A glutamate on a helix of the target, a thioesterase domain-containing protein, meets both an arginine and a lysine of the starting antibody Fv. Around it lie more acidic side chains and a hydrophobic patch.

Target: MTVMTAAAIEEFLDEVFPQRQGTIEGVDEMRATMSLAIEDEHLRPGSCVSGPTLMGLADVCLYVAILAQVGPEPMAVTTDLNCHFLRRARGDRDLIANARIVKLGRRLAVGEVQLFSAGEEAPVALVTATYALPDGD

Starting Fv: VH: QVQLVQSGAEVKKPGASVKVSCKASGYTFRYYLMHWVRQAPGQGLEWMGRILPYLGIKKYAPRLQDRVTMTRDTSTSTVYMELSSLRSEDTAVYYCARDGDENDYGIAYWGQGTTVTVSS VL: DVVMTQSPLSLPVTLGQPASISCKSSQSLELRRGRYLLNWFQQRPGQSPRRLIYEASKRDSGVPDRFSGSGSGTDFTLKISRVEAEDVGVYYCMQLGKNQDTFGQGTRLEIK

Structure prediction before any mutation:
Amino acid sequence: MTVMTAAAIEEFLDEVFPQRQGTIEGVDEMRATMSLAIEDEHLRPGSCVSGPTLMGLADVCLYVAILAQVGPEPMAVTTDLNCHFLRRARGDRDLIANARIVKLGRRLAVGEVQLFSAGEEAPVALVTATYALPDGD
Amino acid sequence: QVQLVQSGAEVKKPGASVKVSCKASGYTFRYYLMHWVRQAPGQGLEWMGRILPYLGIKKYAPRLQDRVTMTRDTSTSTVYMELSSLRSEDTAVYYCARDGDENDYGIAYWGQGTTVTVSS
Amino acid sequence: DVVMTQSPLSLPVTLGQPASISCKSSQSLELRRGRYLLNWFQQRPGQSPRRLIYEASKRDSGVPDRFSGSGSGTDFTLKISRVEAEDVGVYYCMQLGKNQDTFGQGTRLEIK
Repeated sequence: MTVMTAAAIEEFLDEVFPQRQGTIEGVDEMRATMSLAIEDEHLRPGSCVSGPTLMGLADVCLYVAILAQVGPEPMAVTTDLNCHFLRRARGDRDLIANARIVKLGRRLAVGEVQLFSAGEEAPVALVTATYALPDGD
Repeated sequence: QVQLVQSGAEVKKPGASVKVSCKASGYTFRYYLMHWVRQAPGQGLEWMGRILPYLGIKKYAPRLQDRVTMTRDTSTSTVYMELSSLRSEDTAVYYCARDGDENDYGIAYWGQGTTVTVSS
Repeated sequence: DVVMTQSPLSLPVTLGQPASISCKSSQSLELRRGRYLLNWFQQRPGQSPRRLIYEASKRDSGVPDRFSGSGSGTDFTLKISRVEAEDVGVYYCMQLGKNQDTFGQGTRLEIK
């Protein structure tokens, strides 16, 4: 079991990160899944999901996985994010993010996120990222 | 197992305030949402608000937001609901209730209720 | 604000017969992709409420299988396949919202 529920994470994020995008589909040990219903603001020319939208959802999804493991951490910050854009991200369906924590240390969390157009098996992007966790008191 | 034990019945006069407590056990108190719901005699359930004890993050029903205050004490695993400027219509049973587990969006566990009577 | 409307408000039923309670919301309750933020509660006389159904259709632990929930979007139904004497009480739907939760008015189930 995780230390925070999905509902508690949503409530926490509404307070500390109200501008975030996406909805939590679920949390699990070292994992999280999020979805984003695509609107015009998420699109680039050619009606594909924009790179900033892909990276933004991936970033939040890994943060959610971390919160589910360690509890609320409003001061955790992304220190590195690398994104490989693999395929066109379809603008006519939901965007899905699957995050996995690869290493959870005292000061750093490292993870990967795969992004999918809903209903498609091949990822549209692969993200690796590192979060710095503040020292505990 | 989750337990929610509420403070005892209260009798108040109009214009006074009441503070009802809800002591929680059997789970990690600060990481779960706690709701307050009331029920006037012969009436339906009315959601009053919820609190996430971690930072005291709250949301109140708009109809009550000017009179309700929810607080918590993490050292005793207790949430409080205070209702001010009491009126006879505030006579009700007041319940605390905890949200569901992990991926369960809902109210899953209920306290025994606290009767508050407002009369002149 | 989301308005939750139950019908009927009073439901007399013969023992062993089915019962059906409607709950309509003023807005879609879809969280995402077929998940709906709607609970059903039972309140027996003199007791605290007890949850029966979450996410519109998922039965809570210990709830008899004669209770089922269905629906989508704005229209939801609680069904009891065969009413028993212990089912007497008031039934509430509730939507779970980002800024507030809302109960329906309640449906009083009584045995004829």

All structures and binding effects here are computed, and experiments would be needed to confirm them. H: and L: mark the antibody's heavy and light chains, each numbered sequentially; unprefixed residues are the target's. Each trial is compared with the reference, the best design so far.

Trial 1 makes H:Arg50Asp and H:Asp101Glu, and computed binding goes down sharply. H:Arg50 forms a salt bridge with that helical glutamate, Glu11, and aspartate replaces the attraction with a like charge. This is the likelier cause, since H:101 only grazes Thr5 either way.

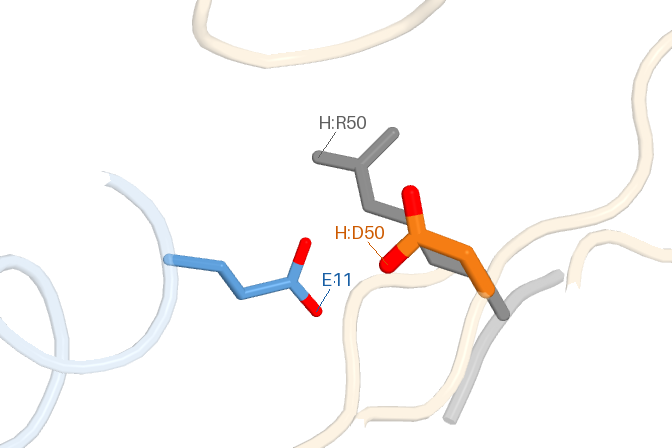
H:Arg50Asp beside Glu11, with the old side chain gray, the new one orange and the target blue. Throughout, dashed lines are the polar contacts of just the one model drawn; the text follows the consensus of the predictions, so the two can differ.

Trial 2 combines H:Arg50His, H:Leu52Val, L:Arg32Tyr and L:Arg33Leu, and is expected to be a much weaker binder. Histidine hydrogen-bonds to Glu11 and tyrosine lies against Glu25 and Ile96, but the salt bridges these positions make to both glutamates are gone, suggesting that contact cannot replace charge. H:52 shifts from Phe12 to Glu11, while L:33 stays peripheral.

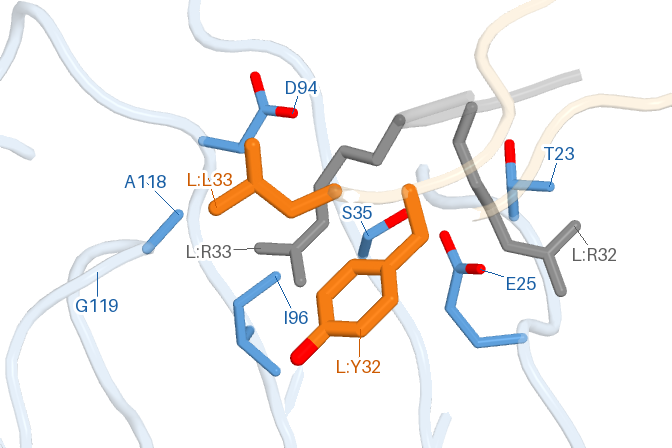
L:Arg32Tyr and L:Arg33Leu near Thr23, Glu25, Ile96 and Ala118.

With H:Ile57Leu, H:Tyr105Phe, L:Leu31Phe and L:Arg32Lys in trial 3, computed binding goes down. Both phenylalanines preserve the existing contacts, but H:Leu57 loses Phe12, and lysine, although positive, touches Glu25 without a salt bridge. Arginine's longer reach may matter here.

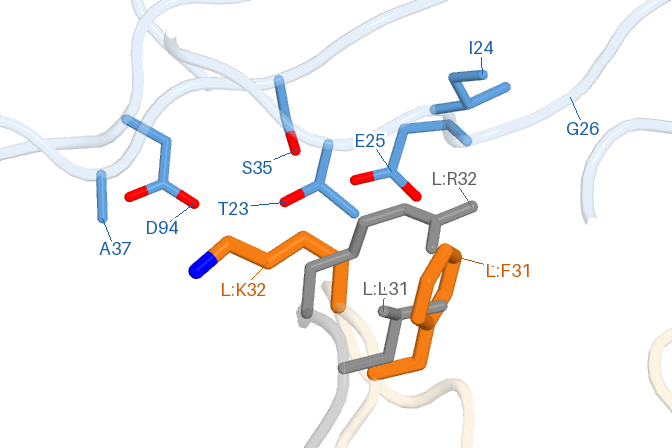
L:Arg32Lys and L:Leu31Phe by Thr23 and Glu25.

Trial 4 pairs H:Arg50Tyr with L:Arg32Asn, and computed binding falls steeply. The complex cannot be modelled reliably, so the new contacts are unknown, but removing positive partners of both Glu11 and Glu25 is a plausible cause.

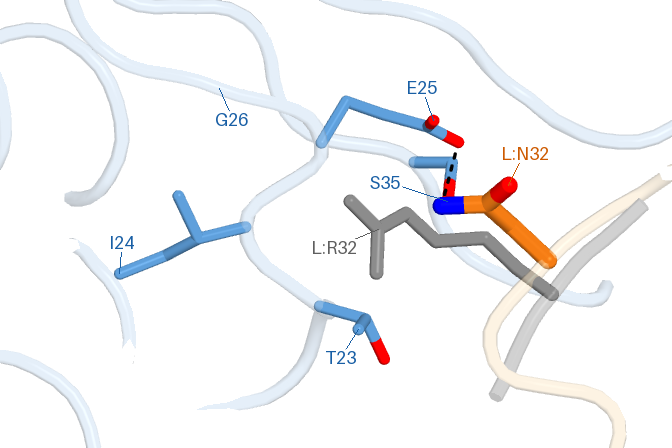
L:Arg32Asn with Thr23, Ile24 and Glu25.

Trial 5 makes H:Glu102Ile alone, and computed binding goes up. The glutamate, in CDR-H3, hydrogen-bonds to the Thr2 backbone but sits near the negative Asp28. Isoleucine gives up that bond, keeps the main-chain bond to Ala6 and rests against Val27. Added packing and reduced repulsion may outweigh the loss in this background. This design becomes the reference.

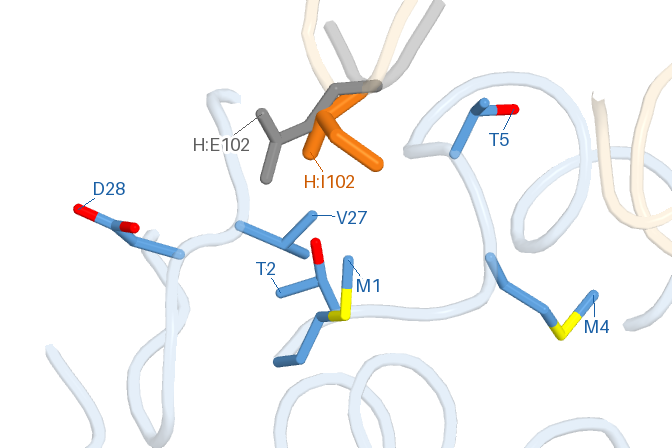
H:Glu102Ile among Thr2, Val27 and Asp28.

In trial 6, H:Tyr31Phe, H:Ile57Phe, H:Asp101Ser and L:Arg35Met send computed binding far down. The phenylalanines retain the old packing, H:Phe57 adds Val16, and H:101 remains marginal. The clearest loss is at L:35, where arginine holds Glu25 by both backbone and carboxylate and methionine makes no lasting contact, though its share is not isolated.

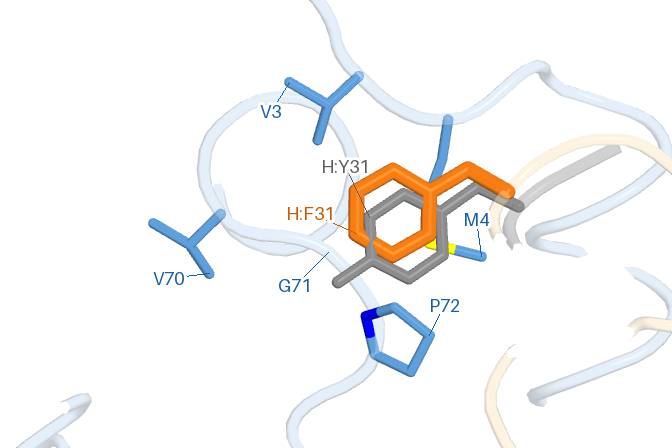
H:Tyr31Phe with Val3, Met4, Gly71 and Pro72.

Trial 7, carrying H:Arg50Phe, H:Ile102Gln, H:Asn103Ile and L:Arg32Tyr, is expected to be a far weaker binder. No dependable binding mode emerges. The mutations remove two salt-bridging arginines and the asparagine that hydrogen-bonds to the Val27 backbone, any of which could contribute.

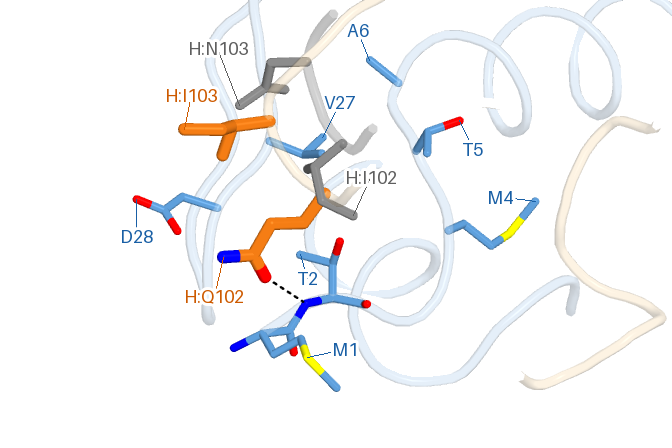
H:Ile102Gln and H:Asn103Ile near Ala6, Val27 and Asp28.

Trial 8 introduces H:Tyr31Ile and H:Asp101Ser, and computed binding goes down a long way. In the reference, the CDR-H1 tyrosine covers Val3, Met4, Gly71 and Pro72, whereas H:Asp101 only brushes Thr5. A smaller, branched side chain probably cannot span that patch, although the variant's placement is too uncertain to tell.

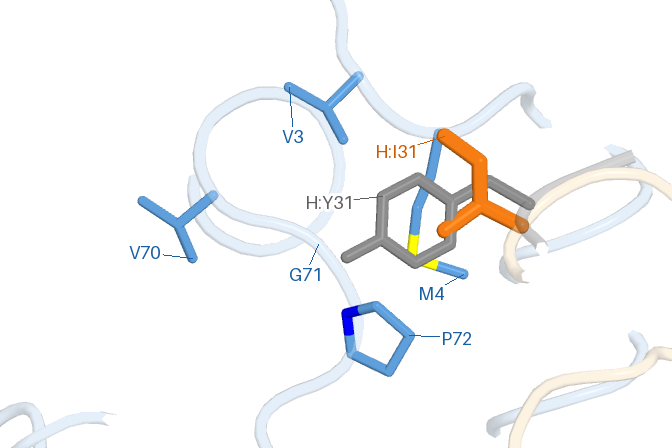
H:Tyr31Ile beside Val3, Met4, Gly71 and Pro72.

For trial 9, with H:Leu33Ser, H:Arg50Asn, H:Ile102Pro and L:Arg32Lys, computed binding drops heavily. The model gives no trustworthy arrangement, leaving several suspects. Serine lacks the bulk that leucine sets against Ala7, Ala8 and Glu11, both arginines are replaced, and proline, having no amide hydrogen, could disturb the main-chain pairing with Ala6.

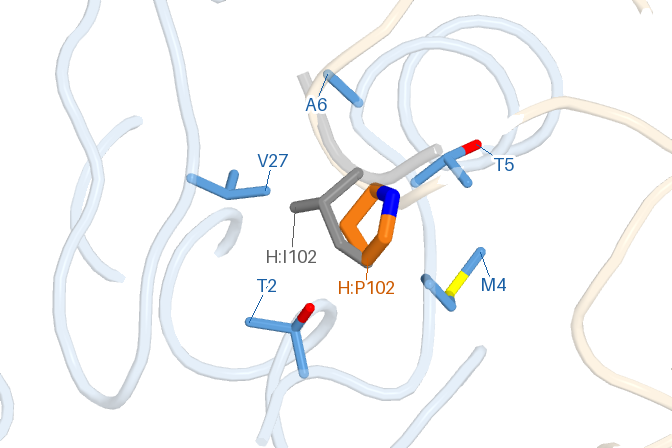
H:Ile102Pro near Thr5, Ala6 and Val27.

Trial 10 joins H:Ile102Thr with H:Tyr105Arg and is expected to be a stronger binder. Threonine keeps the Ala6 bond but loses Val27. Arginine, like the tyrosine, hydrogen-bonds to the Ile24 backbone, and trades packing against Ala6 and Ala7 for a salt bridge with Glu10. That charge pair plausibly drives the gain, though neither mutation is tested alone. Both are carried forward.

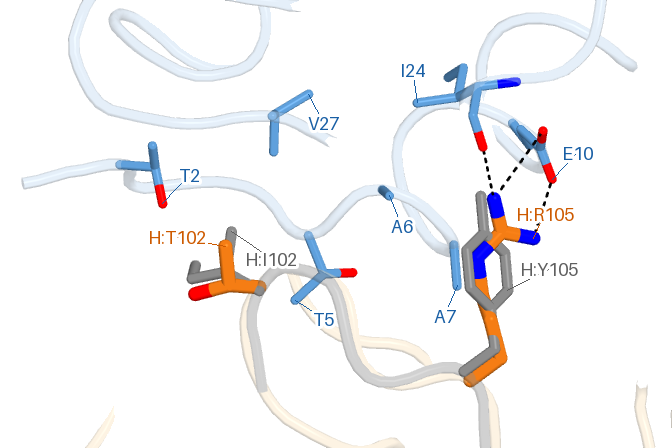
H:Ile102Thr and H:Tyr105Arg with Ala6, Glu10, Ile24 and Val27.

Trial 11 brings H:Thr28Asn, H:Tyr54Val, H:Thr102Glu and L:Leu31Phe, and computed binding goes up. H:Glu102 hydrogen-bonds to the backbone and side chain of Thr2, despite nearby Asp28. In CDR-H2, H:Val54 keeps Pro72 and H:Leu55 gains it, while H:54 and H:Leu52 both leave Phe12. L:31 still touches Thr23, and H:28 has no stable contact either way. These mixed changes single out no cause, and all four mutations enter the reference.

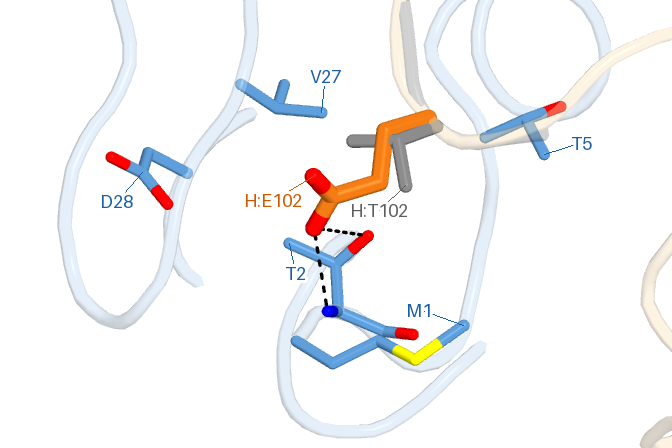
H:Thr102Glu near Thr2, Val27 and Asp28.

With H:Ile57Tyr and L:Lys98Tyr, trial 12 is expected to be a weaker binder. H:Tyr57 meets Phe12 and Glu15 as isoleucine does, but L:Tyr98 loses the lysine's contact with Asp14. Removing a positive residue from beside that acid may be the cost.

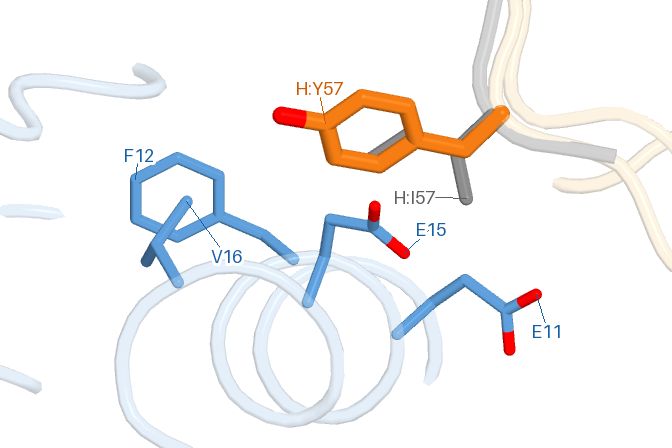
H:Ile57Tyr beside Phe12, Glu15 and Val16.

Trial 13 applies H:Glu102Ile to the current reference, and computed binding is essentially unchanged. Isoleucine again gains Val27 and avoids the like charge at Asp28, but now forfeits bonds to both the side chain and backbone of Thr2. That extra cost may explain the difference from trial 5.

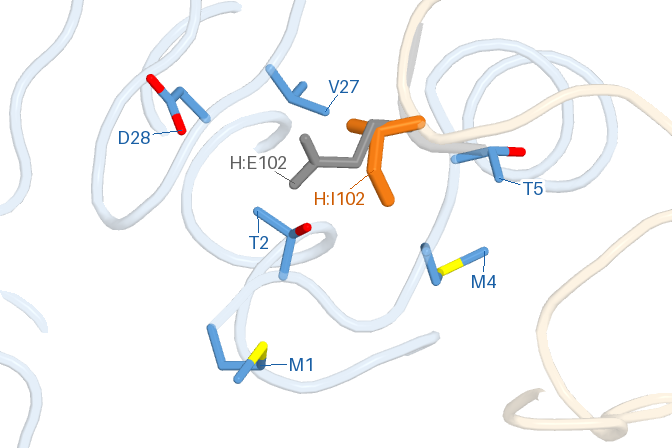
H:Glu102Ile with Thr2, Thr5, Val27 and Asp28.

In trial 14, H:Val54Phe, H:Leu55Gly, H:Glu102Gly and L:Phe31Lys bring computed binding down. H:Phe54 gains Phe12, but H:Gly55 loses Phe12 and Pro72, H:Gly102 keeps only the Ala6 bond, and L:Lys31 scarcely reaches Thr23. The losses seem to outweigh the gain, and the glycines may also loosen their loops.

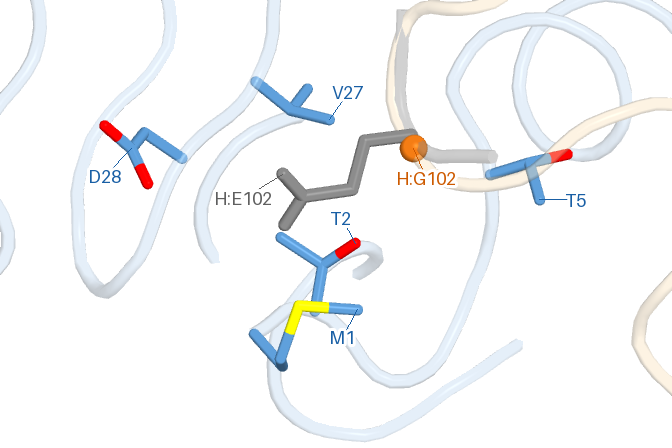
H:Glu102Gly among Thr2, Val27 and Asp28.

The best design overall comes from trial 11 and is expected to be a much stronger binder than the start. It carries H:Thr28Asn, H:Tyr54Val, H:Tyr105Arg and L:Leu31Phe, with H:102 back at glutamate.

Final Fv: VH: QVQLVQSGAEVKKPGASVKVSCKASGYNFRYYLMHWVRQAPGQGLEWMGRILPVLGIKKYAPRLQDRVTMTRDTSTSTVYMELSSLRSEDTAVYYCARDGDENDRGIAYWGQGTTVTVSS VL: DVVMTQSPLSLPVTLGQPASISCKSSQSLEFRRGRYLLNWFQQRPGQSPRRLIYEASKRDSGVPDRFSGSGSGTDFTLKISRVEAEDVGVYYCMQLGKNQDTFGQGTRLEIK

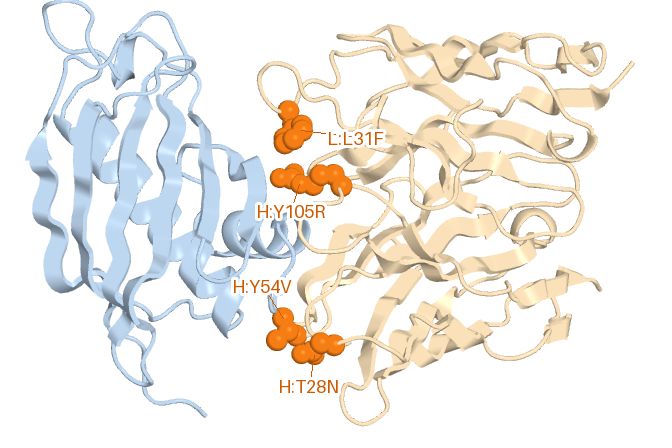
The whole final complex, with the target pale blue, the binder pale orange and side chains that differ from the start as orange spheres.

The predictions favor a binder that answers this acidic surface with positive side chains: H:Arg50 and H:Lys59 at Glu11, H:Arg105 at Glu10, L:Arg32 and L:Arg35 at Glu25, and L:Lys98 beside Asp14. They also favor an aromatic ring at H:31 over Val3, Met4, Gly71 and Pro72, hydrophobic CDR-H2 residues around Phe12 and Pro72, and a hydrophobic L:31 on Thr23. CDR-H3 adds hydrogen bonds to the Ala6 and Val27 backbones, with either glutamate or isoleucine serving at H:102. Most of this evidence comes from combined mutations, but it argues against neutralizing or reversing the salt-bridging arginines, assuming lysine can stand in for them, shrinking H:31, or putting glycine or proline at the contacting loop positions.